Designing a minibinder for an Alcaligenaceae endopeptidase

The target is an endopeptidase from Alcaligenaceae.

Target sequence: MTSGHDPLDLLGQERTEAEKAEEERLAREREKSDLCVVMGSKEGRRVVWRLLEQAGIHRISFVPGDPLATAFNEGQRNLGLKLQADVEAASQKRFIDMMREAQEQKERDEQRNADRRNRSAE

Starting binder sequence: RDRFDRFLDRFDRRAKKAIERLKANGGSPEDVREASEEFAQAFFSNFIRILRDDDDDDDVEAFFAFFA

Backbone model:
């Protein structure tokens, strides 16, 4: 704070770079805030889980005989891993909630399918 | 949430079409990987923003019109 009397030329250039840095910081804060809001509801967590599944973070990217399809899948997975990291950074608690809720839904679906097969076999 | 399923399907189709054009133009695996990530980044960022706002149908339609 001791050098705040610089000429306007220096303040003008610093203001431009500072304005860019501030805009980027605000954009990142908005992104974190948006994720926090979405992760705050069970419905939002379900959708985020669907995006992660769509990105293929738990699937193999390799497509035999097709290196471009493999690269496409790798790009999708890379973004999905970044999204997961952002979700964890926004709220560890909600990330854990999402994982638990996804597992519970999978178990309900598997039980429902098993029940349907048993009824059909009768 | 039938709408969200349709959004994800539409995104997947458009992403694959864009990558097929890169392949036809002689794109390398590195080019395809980077383009795939950038396309997903743009879609996910806009999709999250729309979900955060509890958006009405107009915002959702505008988003898909942009990708048409």

All structures here are computed, and each effect on binding is a judgement drawn from a model's assessment of the interface, with nothing measured.

Trial 1 combines F4V, V32I and S36L in the binder, and predicted binding is much weaker. Originally, F4 rests on target V47, V32 meets target L68, A71 and F72, and S36 lies against target G75 while hydrogen bonding to target F72 and Q76. The variant cannot be placed reliably. Leucine at 36 has no hydroxyl and may crowd the target helix, but the three effects cannot be separated.

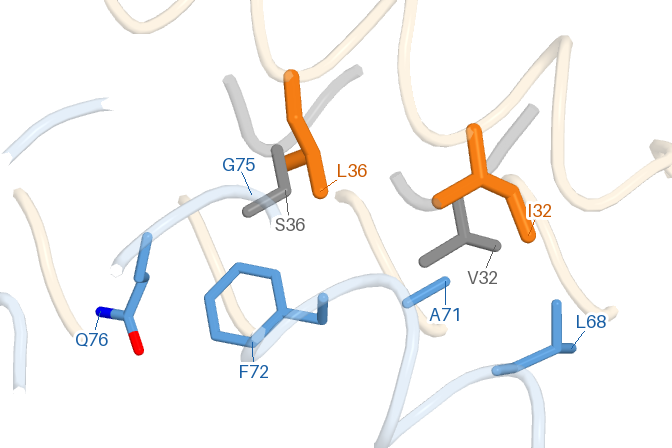
S36L and V32I beside target L68, A71, F72, G75 and Q76, with old side chains gray, new ones orange and target residues blue. Throughout, dashed lines are the polar contacts of just the one model drawn; the discussion ignores those that don't recur across predictions.

Trial 2 makes L51I in the binder's second helix, and the modelled interface is essentially unchanged. Leucine touches target V47, whereas isoleucine makes no consistent contact, which suggests that this contact contributes little here. The starting design is kept.

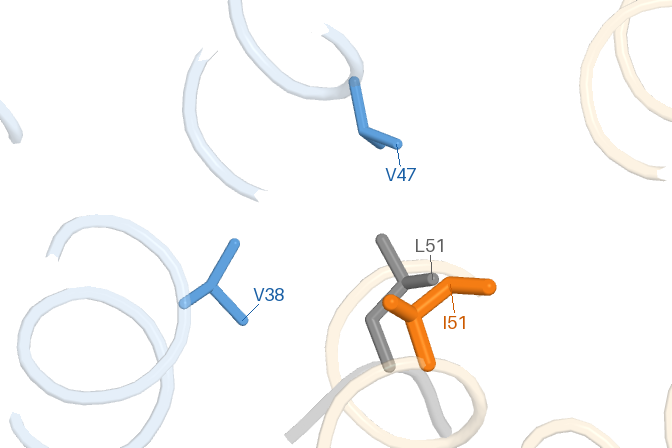
Binder L51I near target V38 and V47.

With I48Y in trial 3, the modelled interface deteriorates sharply. I48, on the second helix, sits against target L35, and the tyrosine variant has no dependable bound position. A larger ring with a polar tip may fit poorly at this hydrophobic contact.

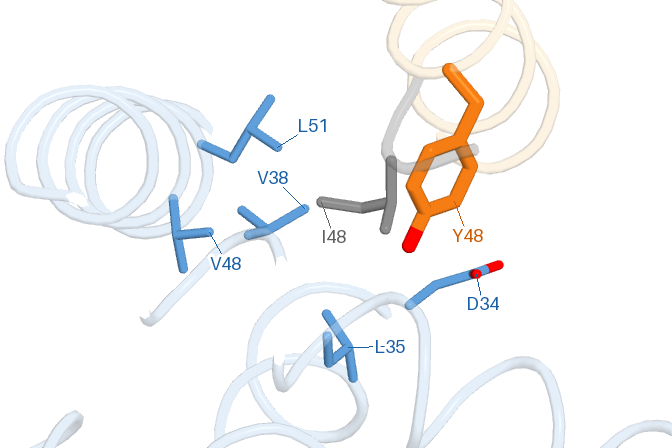
I48Y with target D34, L35, V38, V48 and L51.

Trial 4 introduces R33V, and predicted binding is far weaker. R33, early in the second helix, lies along target A71 and E74 and forms a salt bridge with the latter. Valine gives up both length and charge, and with the variant's placement uncertain, the contacts cannot show which matters.

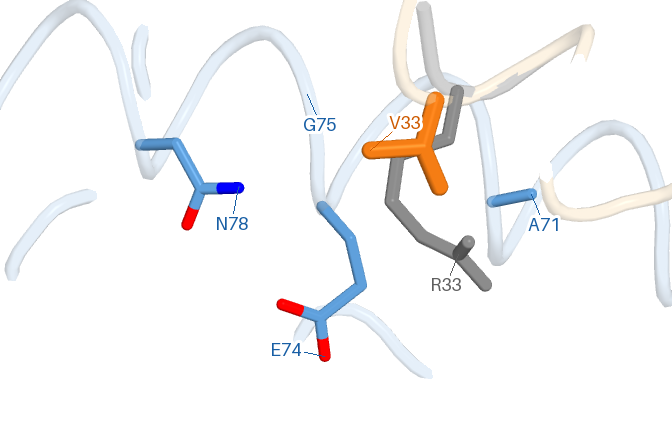
R33V beside target A71, E74, G75 and N78.

Trial 5 tries R33A at the same position, and predicted binding is weaker than for the starting design, though the drop is smaller than with valine. Again no clear binding arrangement emerges. Both replacements may be too short to cover the surface around target E74. The starting design remains the best design so far.

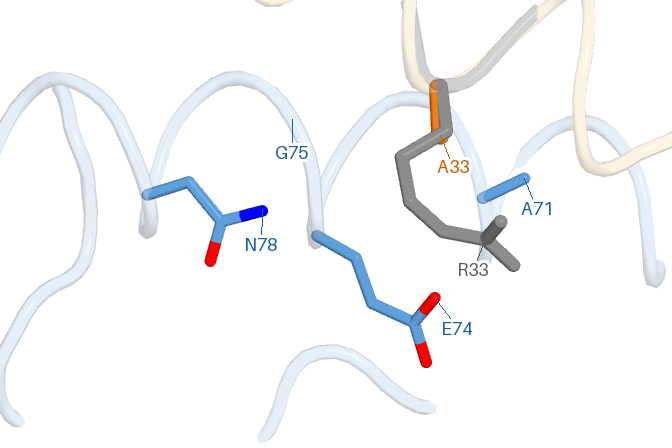
R33A beside target A71, E74, G75 and N78.

In trial 6, L8F changes the binder's first helix, and the modelled interface improves. Leucine touches only target R50, while phenylalanine also reaches target L51 and Q54, so the broader ring probably covers more of this helix face. Elsewhere, binder R3 gains a salt bridge to target E43, and binder I48 meets target L51. L8F is carried forward.

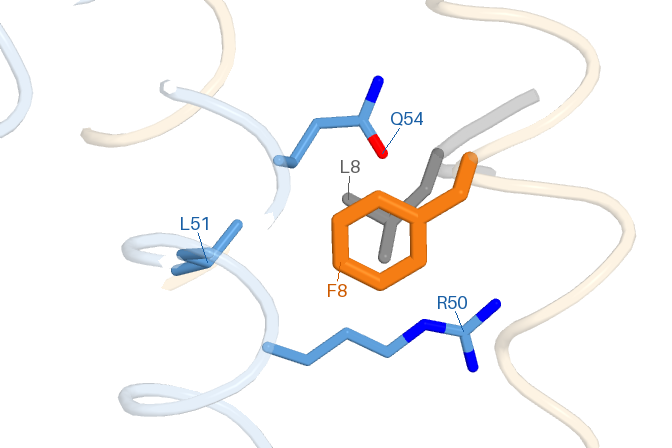
L8F with target R50, L51 and Q54.

Trial 7 brings D2E, F4A and F39L together, and the modelled interface deteriorates greatly. D2, in the binder's opening loop, pairs with target R50, and F4 covers target V47, but neither replacement holds a contact. The bridge from binder R3 to target E43 also disappears. L39 settles against target F72, which F39 only grazes. Loosening of the binder's N-terminal end is a plausible cause, though no substitution is tested alone.

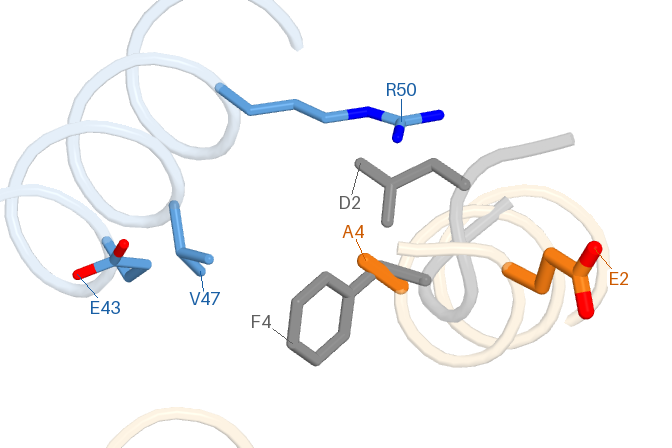
F4A and D2E near target E43, V47 and R50.

Trial 8 combines D5Y, S36M and E37Y, giving much weaker predicted binding. In the best design so far, D5 and E37 form salt bridges with target R50 and K82 respectively, and S36 hydrogen bonds to the backbone of target F72 and Q76. The variant has no trustworthy placement. Lost charge pairs, the missing serine hydroxyl and added bulk could each contribute.

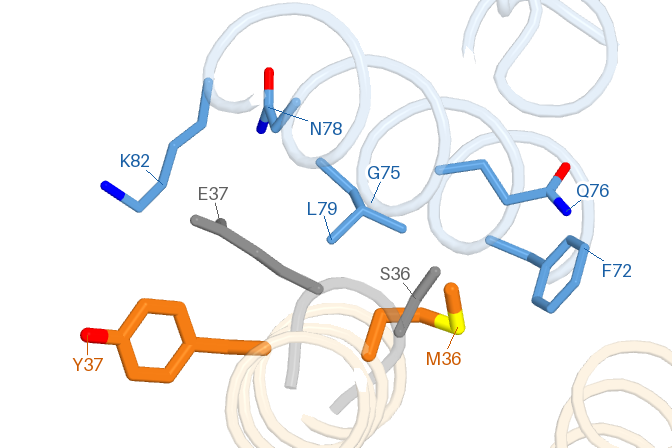
S36M and E37Y with target F72, G75, Q76, L79 and K82.

F44V, in trial 9, leaves predicted binding about the same. From the middle of the second helix, F44 contacts target L51, A55, L79 and L83, of which valine keeps L79 and L83. Binder E37 also loses touch with target L79, and binder I48 with target L51. A smaller hydrophobic residue appears adequate, but the substitution is not kept.

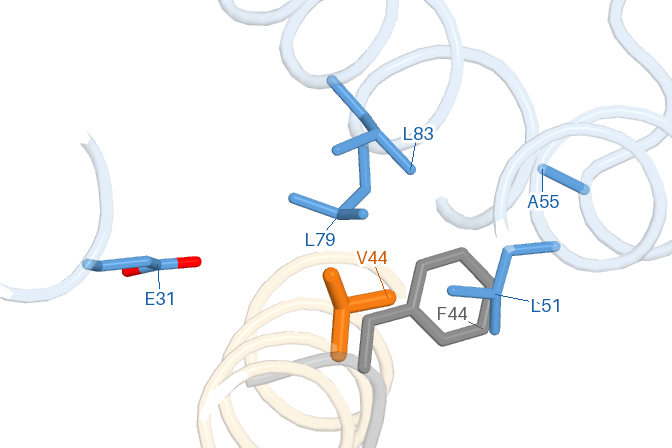
F44V with target L51, A55, L79 and L83.

Trial 10 makes S36E alone, and the modelled interface deteriorates severely. Serine nestles against target F72 and G75 and bonds to the backbone of target F72 and Q76, while the glutamate variant cannot be positioned with confidence. The helices probably approach too closely for a long, charged side chain, which also cannot donate a hydrogen bond to a backbone carbonyl. Crowding would fit the earlier leucine and methionine variants too.

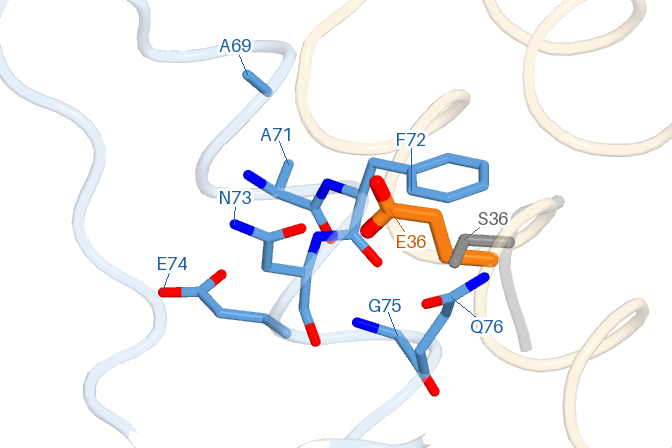
S36E laid onto the earlier design's pose, near target A71, F72, G75 and Q76.

Trial 11 introduces R33F, and predicted binding is stronger. Arginine's contact with target A71 and salt bridge to target E74 give way to a ring lying across target E74, G75 and N78. Binder E37 also gains a hydrogen bond to target N78. Glycine leaves the helix backbone exposed, which can suit a flat ring. Taken with the valine and alanine results, this suggests that surface coverage matters more than charge. R33F joins L8F.

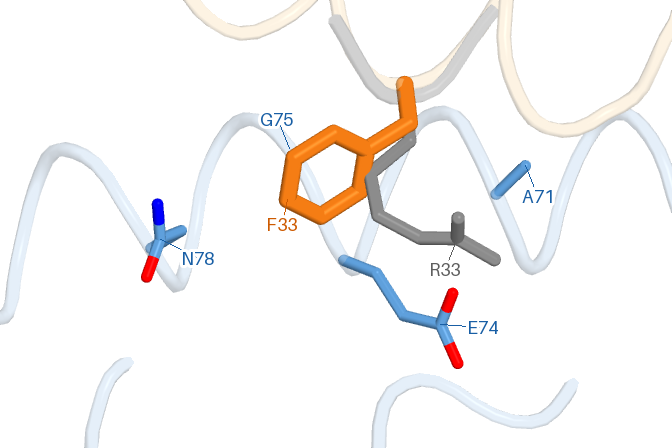
R33F beside target A71, E74, G75 and N78.

With A40L in trial 12, predicted binding is weaker. A40, on the second helix, touches target L79. Leucine adds target Q76, and binder F44 reaches target L35. On the first helix, however, binder A18 and L22 lose target F72, and binder I19 loses target A69. The extra bulk may shift the binder, gaining local contact at the expense of packing farther away.

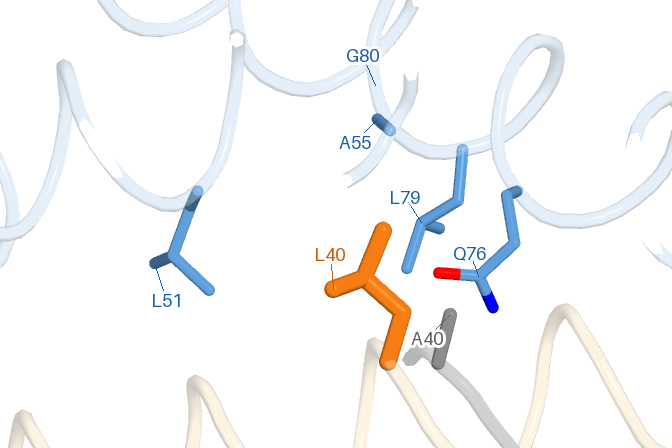
A40L with target L51, A55, Q76, L79 and G80.

Trial 13 combines I19L, E37S and F47V, and the modelled interface improves. L19 keeps isoleucine's contacts with target A69 and F72. S37 gives up glutamate's links to target N78 and K82, stays against target G75 and L79, and hydrogen bonds to the G75 backbone. Valine at binder position 47 keeps target L51 but loses target V47. Binder F44 trades target A55 for G80, and binder I48 leaves target L51. The new backbone bond may help, but the gain belongs to the set, and all three are carried forward.

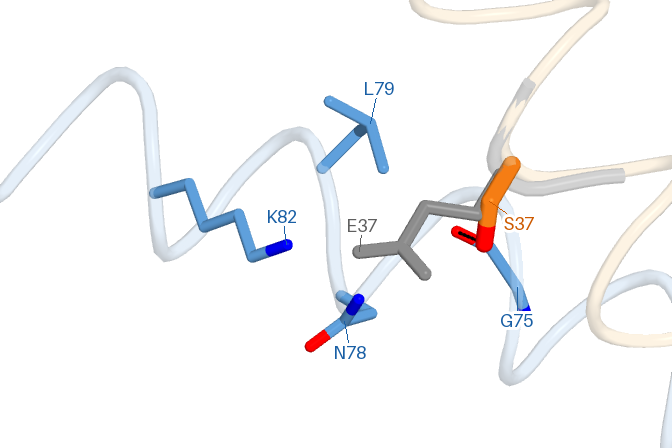
E37S beside target G75, N78, L79 and K82.

Trial 14 makes F4L, and predicted binding is much weaker. Leucine still touches target V47, as phenylalanine does, so the local contact does not explain the size of the drop. Binder D2 loses its bridge to target R50, binder S37 loses target L79, and binder F44 moves from target G80 to A55. The ring may help seat the first helix, consistent with the variants containing F4V and F4A.

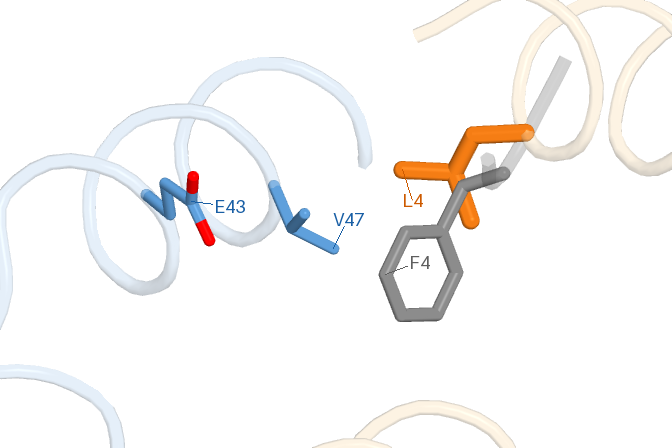
F4L near target E43 and V47.

In trial 15, K17R, A18L and Q41E leave the modelled interface about level and are not kept. Binder position 17 has no lasting contact either way, 18 stays on target F72, and 41 stays on target L79. Binder F44 gains target A55, while binder D2, S37 and A40 lose target R50, L79 and Q76 respectively. The D2 and S37 losses also occur with F4L, so they seem unlikely to explain that result alone.

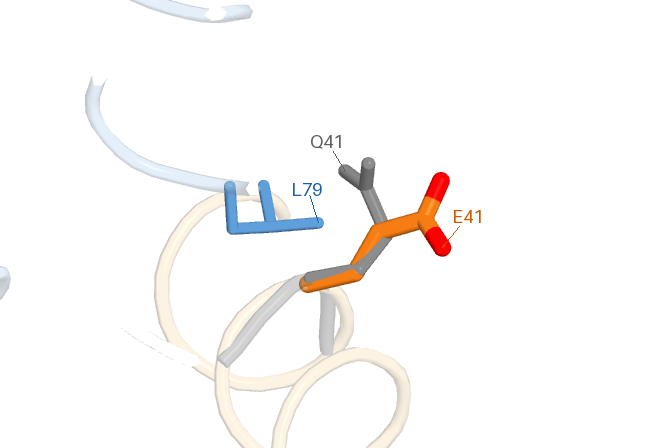
Q41E beside target L79.

Trial 16 groups F11W, F33V and L51F, and the modelled interface deteriorates. W11 retains phenylalanine's contacts with target Q54 and Q76. V33 touches only target A71, leaving the E74, G75 and N78 patch. Binder F51 keeps target V38 and G44 but exchanges target V47 for E43. Losing the ring at 33 is a likely contributor given the earlier trials, although it is not isolated here.

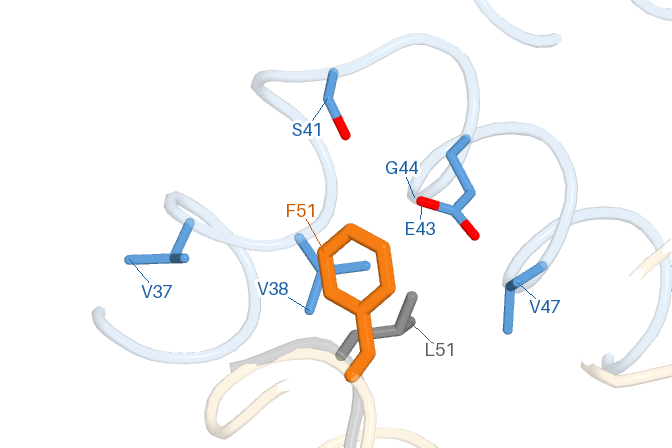
Binder L51F with target V38, E43, G44 and V47.

After S37N in trial 17, predicted binding is much the same. Asparagine preserves the hydrogen bond to the backbone of target G75 and adds one to target N78, but loses target L79. Either compact polar residue seems to suit the site, and serine stays.

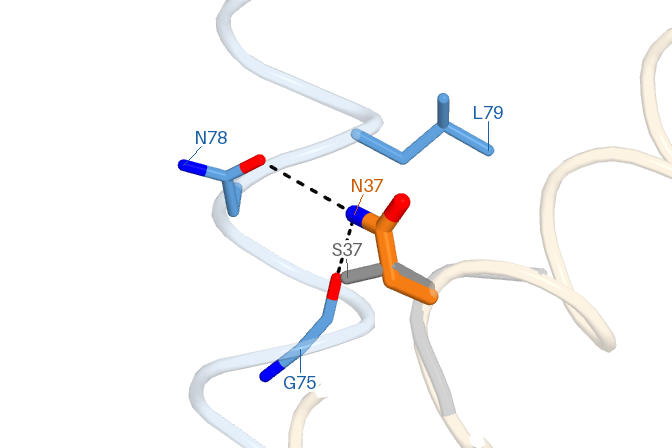
S37N beside target G75, N78 and L79.

Trial 18 makes F43Y on the second helix, and predicted binding is weaker. Phenylalanine rests against target L51, whereas tyrosine finds no stable contact. Binder S37 also loses target L79, and binder F44 shifts from target G80 to A55. The added hydroxyl may be hard to accommodate in nonpolar surroundings.

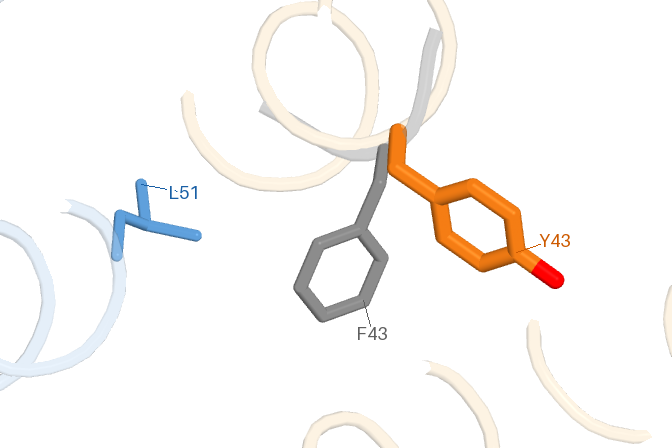
F43Y beside target L51.

The best design overall comes from trial 13 and carries L8F, I19L, R33F, E37S and F47V. Its predicted binding is much stronger than that of the starting design, and its interface is modelled with confidence.

Final binder sequence: RDRFDRFFDRFDRRAKKALERLKANGGSPEDVFEASSEFAQAFFSNVIRILRDDDDDDDVEAFFAFFA

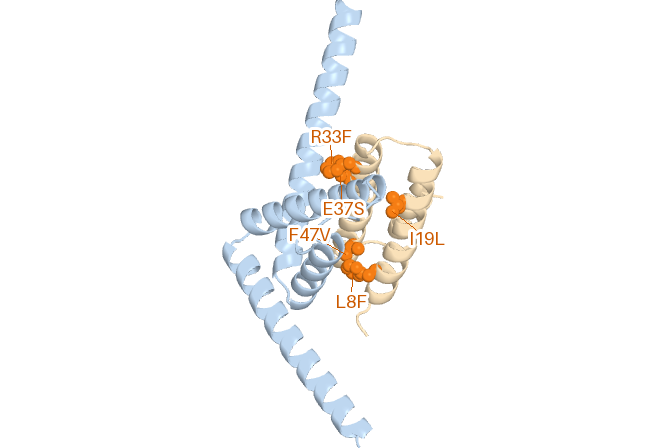
The whole final complex, with the target pale blue, the binder pale orange and side chains that differ from the start as orange spheres.

Against this target, the predictions favor phenylalanine at binder positions 4, 8 and 43, over the surface formed by target V47, R50, L51 and Q54, and at 33, across target E74, G75 and N78. Along target F72 to L79, they favor compact binder residues: serine at 36 and serine or asparagine at 37 for backbone hydrogen bonds, and alanine at 40. In the model, binder A15, A18, L19, L22 and V32 surround target F72, and salt bridges reach target D34, E43, R50 and D66, though no trial isolates their value.

The predictions tolerate valine at binder position 44 and isoleucine at 51 in the designs where they are tried. They argue against long or charged side chains at 36, leucine at 40, short side chains at 33, aliphatic replacements for the ring at 4, and tyrosine at 43 or 48.